The target is a polymorphic toxin type 24 domain-containing protein from Gammaproteobacteria: MCPLFLDGGPANGVLYRSDNKGNVTSYAVYDSTGMIIKRVDVSGASHANIPTPHVIEYGRNILPDGSVRVQSPSTKLAPRPANSDEIP

The starting binder is a 123-residue nanobody: EVQLLESGGGEVQPGGSLRLSCAASGFTFVLYSMSWYRQAPGKQREWVSIINVGGNTEYAESVKGRFTISRDNAKNTLYLQMSSLRAEDTAVYYCARAGKPFQDVYYAEFAYWGQGTLVTVKP

The predicted pose of the binder on its target:
Amino acid sequence: MCPLFLDGGPANGVLYRSDNKGNVTSYAVYDSTGMIIKRVDVSGASHANIPTPHVIEYGRNILPDGSVRVQSPSTKLAPRPANSDEIP
Amino acid sequence: EVQLLESGGGEVQPGGSLRLSCAASGFTFVLYSMSWYRQAPGKQREWVSIINVGGNTEYAESVKGRFTISRDNAKNTLYLQMSSLRAEDTAVYYCARAGKPFQDVYYAEFAYWGQGTLVTVKP
């Protein structure tokens, strides 16, 4: 099963998971450096009381040396309901 | 608001080449199959080519081997490279986006359309 990496994903690409009928159940969108921009959970459990389909958006931390890390979405980037153009 | 803006049309001699571009905005481009259609004067709009989310492509038989569809997900841009152009390729060319993310090439309903760009191949 392909993990939805926070970093090291396909540059300007998408990774997804499907059920055994071929329906997309979750996916992640990546920026030009392969860092995650957002994850959309199409089906499955609620996250922070937000039912699927929902979106987790990721931020960036810029370190003192100028390097960039994905910011954890825990308490600061609560999920939102997915809009219609995000739902397969 | 989904926006699709075609460019690159113009006049060309038979056997010539053109590259059409379609600048997309207002949606997450990488998630959608994208297509080119064309409409010649007095004719119904016809499908030309499609590129799906995974990069697989399909072409109408009339353009196979002469046209190449591609996309640049970093620039949110769809392209159609046309070569060996013929008079019958004269048409307004339209960029189109599938209706839903991850729609298959056979299942793609093209819900959003650009304004079109005119390609004229001289007799």

The site combines a largely hydrophobic patch, around the target's strand residues Val14, Tyr16 and Tyr27, with the end of its chain, Asp85 to Pro88. From the nanobody's CDR1 loop, Val30 and Leu31 rest on the patch, while Tyr32 hydrogen-bonds to the backbone of target Asp85. From CDR3, Lys100 and Pro101 meet the chain end, and Phe102 spans both regions.

Numbering is sequential along each chain, with no antibody scheme. Every structure and effect on binding here is computed, not measured. Each candidate is built on and compared with the best design so far, called the template.

The first candidate models G26A, F27V, V30T and L31Y, and it appears to impair binding severely. No reliable pose emerges. The binder's Val30 and Leu31 both lean on target Val14 in the template, so a polar threonine and a bulky tyrosine may suit that surface poorly.

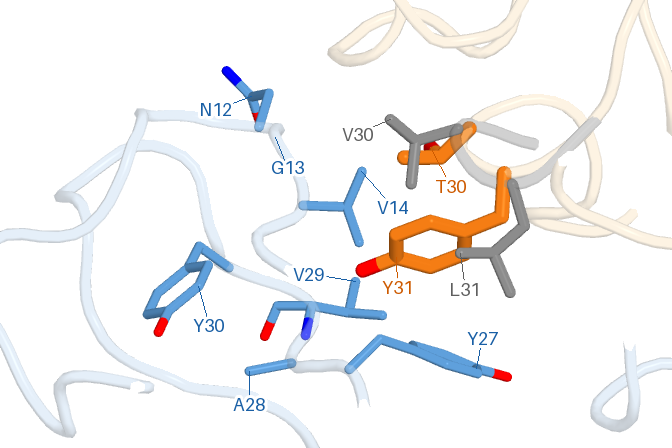
V30T and L31Y are laid onto the template's pose near target Gly13, Val14 and Tyr27, with old side chains gray, new ones orange and target residues blue. Only one of the repeated predictions is pictured each time, with dashes for its possible hydrogen bonds; the text goes by what most predictions agree on, which may be fewer bonds.

The short version for Y32F, K100R, P101N and Y107R: much worse predicted binding. The complex cannot be placed with confidence. One suspect is the loss of binder Pro101, whose rigid ring lies along target Asp85 to Pro88, a fit that flexible, polar asparagine may not reproduce.

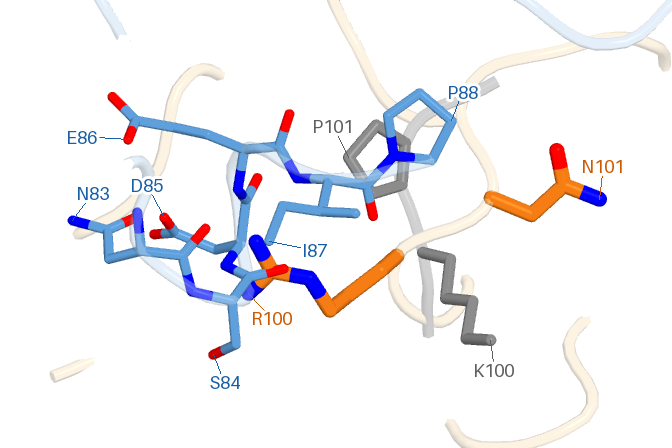
P101N and K100R are overlaid on the template's pose beside target Asn83 to Pro88.

The predicted verdict on V30K, Y32H, P101W and F102L is greatly reduced binding. Four contact residues change at once, leaving no dependable pose. Among them is Phe102, whose ring reaches target Val14, Tyr16, Val24, Tyr27 and Pro88, a spread that leucine may be too small to cover.

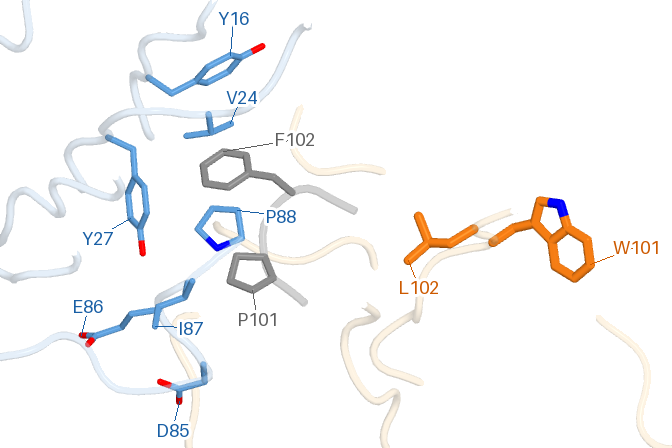
P101W and F102L are set on the template's pose near target Tyr16, Tyr27 and Pro88.

If Y32F and K100R are made, the nanobody is expected to bind better. Phe32 gives up the tyrosine's hydrogen bond but still lies against target Asp85, and Arg100 keeps the contact with target Pro88. Elsewhere, binder Arg97 gains a salt bridge to Asp85, while binder Asn73 leaves target Asn12. The new charge pair may outweigh the losses. Both edits enter the template.

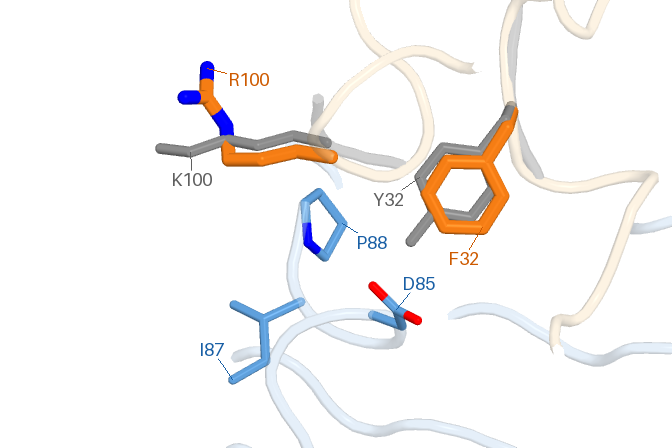
K100R and Y32F appear with target Asp85, Ile87 and Pro88.

For D104S and Y107R, the predicted outcome is a gain of affinity. Neither CDR3 position holds a steady target contact before or after, so contacts do not explain it. A more positive loop might suit the target's acidic chain end, but that is a guess. Both edits are kept.

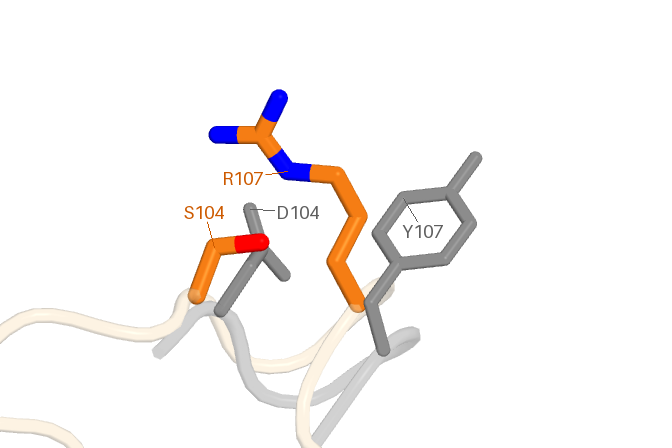
D104S and Y107R are shown with no target residue close enough to draw.

Modeled next are G99D and V105I, which appear to leave binding about the same. Old and new side chains alike make no lasting contact with the target, which may be why the swaps are tolerated. The template stays as it is.

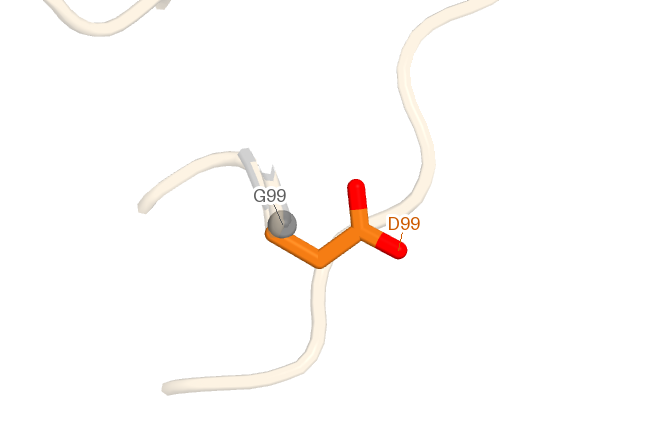
G99D is shown with no target residue in drawing range.

In short, V30G, N56T, V105S and A108E are expected to mean worse binding. Of these binder residues, only Val30 engages the target, at Gly13 and Val14, and glycine merely grazes Val14. Binder Thr28, which in the current template touches target Val29 and hydrogen-bonds to Lys38, loses both interactions, although binder Asn73 returns to target Asn12. Valine may help seat this stretch of CDR1.

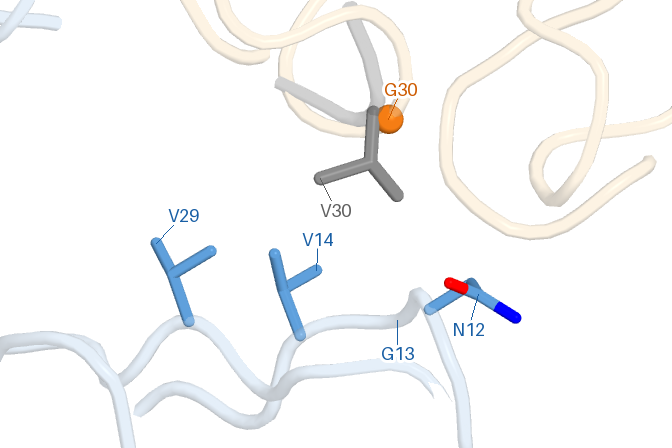
V30G appears with target Asn12, Gly13, Val14 and Val29.

The computed verdict on F32I and P101Y is sharply reduced binding. No trustworthy pose results. The binder's Phe32 and Pro101 both press against target Asp85 in the template, and a branched isoleucine and a much larger tyrosine plausibly spoil that fit.

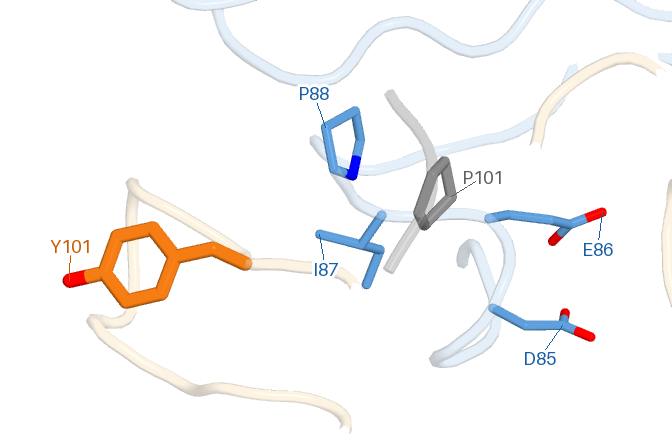
P101Y is laid onto the template's pose beside target Asp85 to Pro88.

With V53L and R100Y, the nanobody is predicted to bind far worse. Leu53 loses the valine's faint touch on target Val14. Tyr100 keeps neither the arginine's packing against target Pro88 nor its hydrogen bond to that residue's backbone, and binder Phe102 slips off Val14. A stiff aromatic ring seems a poor substitute for arginine's long, flexible reach.

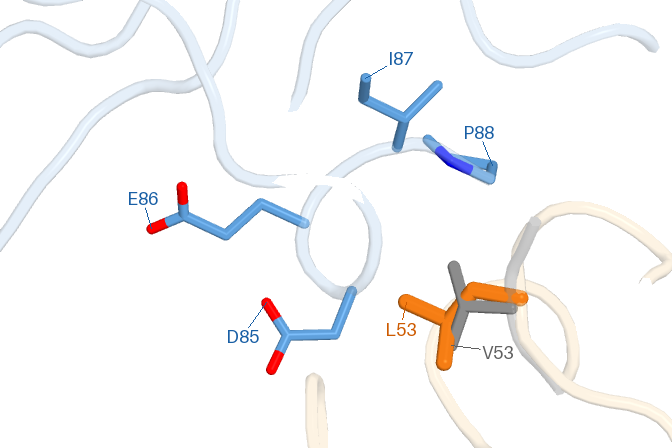
V53L is shown with the old binder laid onto the new pose, along with target Asp85 to Pro88.

For F27N and L31F, the prediction is a large loss of affinity. The pose becomes uncertain. In the template, binder Phe27 only brushes target Asp85, whereas Leu31 nestles among target Val14, Tyr27 and Val29. A ring at position 31 may crowd that spot, and losing Phe27 could also unsettle the loop.

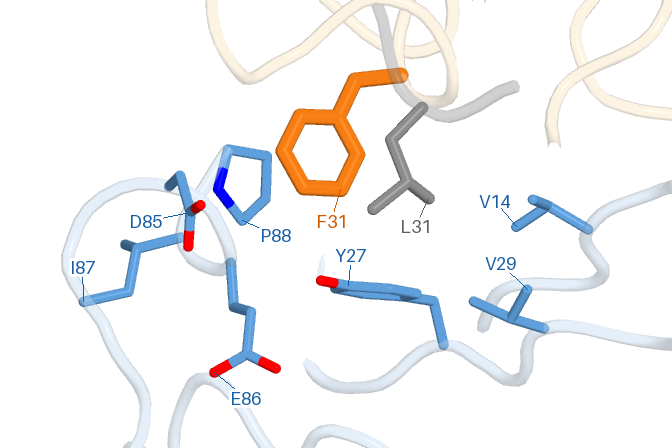
L31F appears with target Val14, Tyr27, Val29 and Asp85 to Pro88.

This candidate models E58N, V105I, Y106K and E109K, and it appears to enhance binding. None of these positions contacts the target steadily in either form, so the interface offers no direct explanation. Removing two acids and adding two lysines might help through longer-range attraction. All four edits join the template.

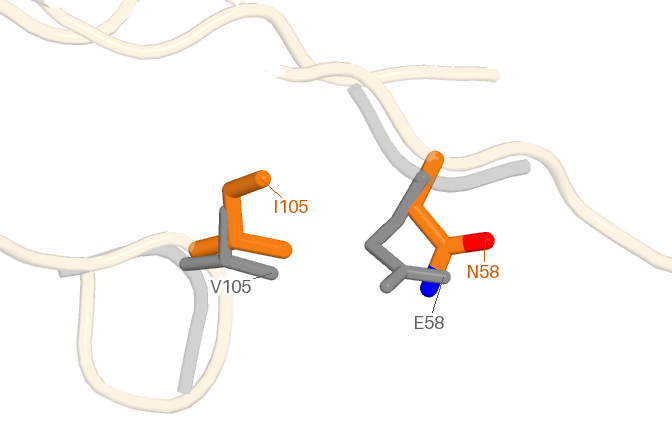
E58N and V105I are shown with no target residue near enough to include.

The short version for V30S, G54V, S104I and A108E: binding is predicted to be far weaker. Ser30 only skims target Asn12, Val14 and Val29, where valine sits firmly on Gly13 and Val14, and binder Thr28 again loses target Val29 and Lys38. Binder Val54 now grazes target Tyr16, and binder Asn73 hydrogen-bonds to the backbone of Asn12, apparently without compensating. The resemblance to the glycine candidate points toward position 30.

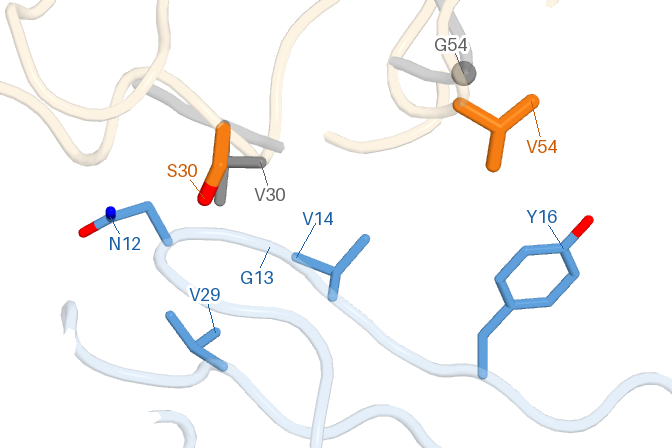
V30S and G54V appear with target Asn12, Val14, Tyr16 and Val29.

On R100V and P101Y, the modeled verdict is much reduced binding. No convincing pose is found. The template's Arg100 hydrogen-bonds to the backbone of target Ile87 and Pro88, which a valine side chain cannot do, and tyrosine again replaces the compact proline next door.

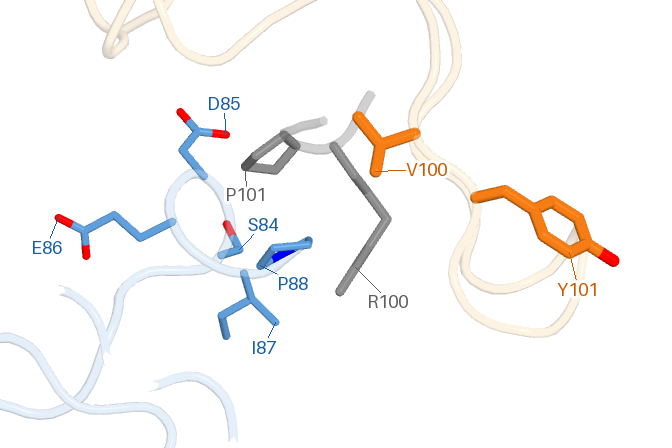
P101Y and R100V are overlaid on the template's pose beside target Ser84 to Pro88.

If G26E, F32Y, R100G and Y112F are made, binding is expected to be far worse. Tyr32 recovers its hydrogen bond to the backbone of target Asp85, but Gly100 loses the arginine's hold on Ile87 and Pro88. Binder position 112 loses a slight touch on Asp85, position 26 stays out of contact, and Thr28 drops its bond to target Lys38. The missing arginine is a plausible main cause.

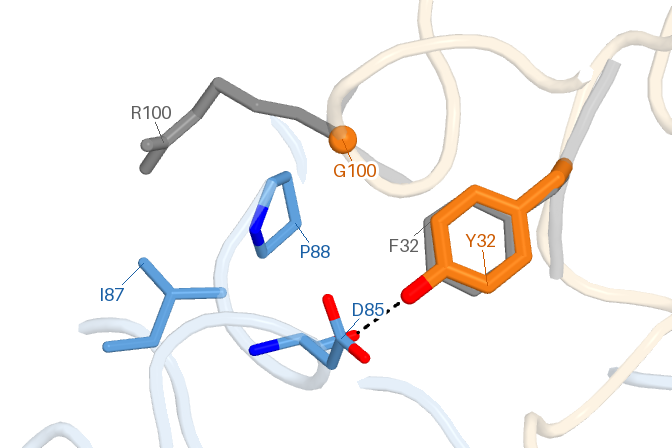
R100G and F32Y appear with target Asp85, Ile87 and Pro88.

For G99D and K106Y, the predicted outcome is essentially no change in affinity. Neither position has a stable target contact before or after, and the template is retained. Since the loop becomes less positive at no apparent cost, net charge alone seems unable to explain the earlier gains.

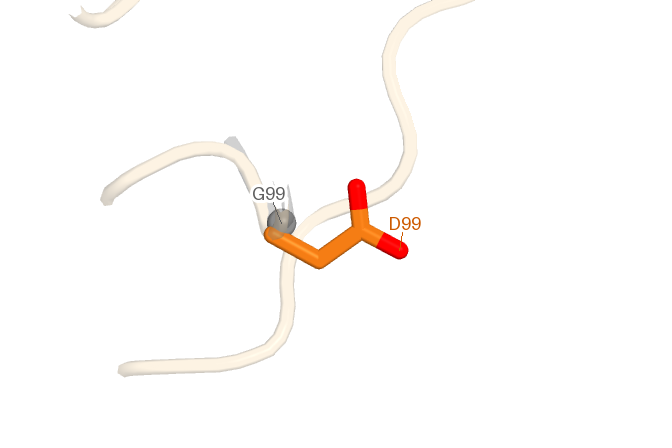
G99D is shown without any target residue close enough to draw.

Modeling T28W, V30I, P101W and Y112N suggests badly impaired binding. There is no reliable pose to inspect. Tryptophan is far bulkier than either binder Thr28, against target Val29 and Lys38, or binder Pro101, against the chain end, so crowding is a reasonable inference, though no single edit can be blamed.

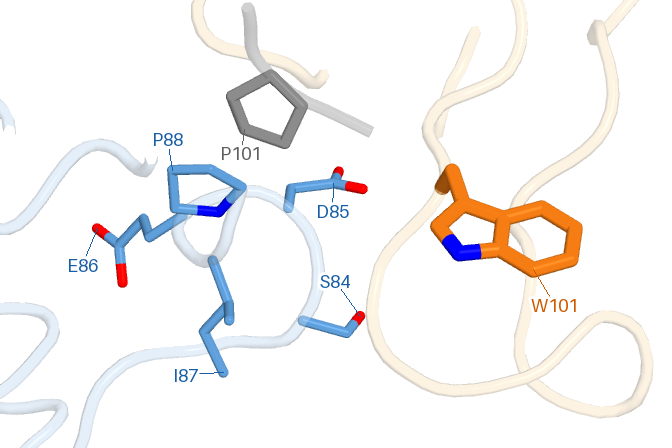
P101W is set on the template's pose beside target Ser84 to Pro88.

The best design carries Y32F, E58N, K100R, D104S, V105I, Y106K, Y107R and E109K, and is predicted to bind far better than the start, with a confidently modeled interface: EVQLLESGGGEVQPGGSLRLSCAASGFTFVLFSMSWYRQAPGKQREWVSIINVGGNTNYAESVKGRFTISRDNAKNTLYLQMSSLRAEDTAVYYCARAGRPFQSIKRAKFAYWGQGTLVTVKP

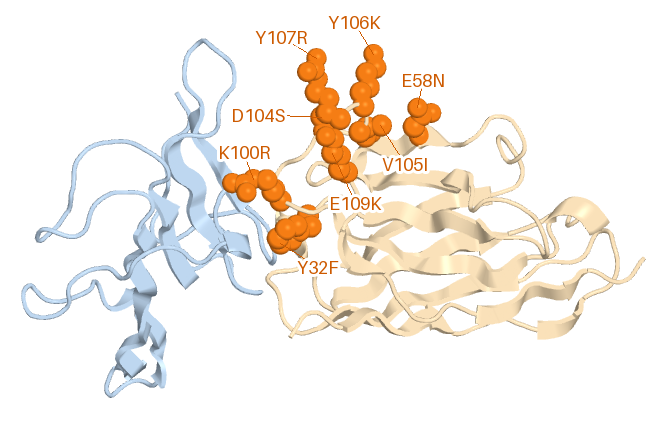
The final complex shows the target in pale blue and the binder in pale orange, with side chains that differ from the start as orange spheres.

On the target's strands, the predictions favor modestly sized binder side chains: Thr28 to touch Val29 and hydrogen-bond to Lys38, and hydrophobic Val30 and Leu31 to cover the surface around Val14. The binder's aromatic Phe102 links that patch to target Pro88. At the target's chain end, they favor a binder with compact Pro101, Phe32 against Asp85, Arg97 pairing with that same acid, and Arg100 reaching the backbone of Ile87 and Pro88.

They disfavor shrinking binder position 30, putting aromatic rings at 31, exchanging Arg100 for an uncharged residue, and replacing Pro101, though each lesson comes from edits made in groups. Further predicted gains lie outside the direct contacts, in sets of edits that remove acidic side chains and add basic ones while leaving the core of the interface intact.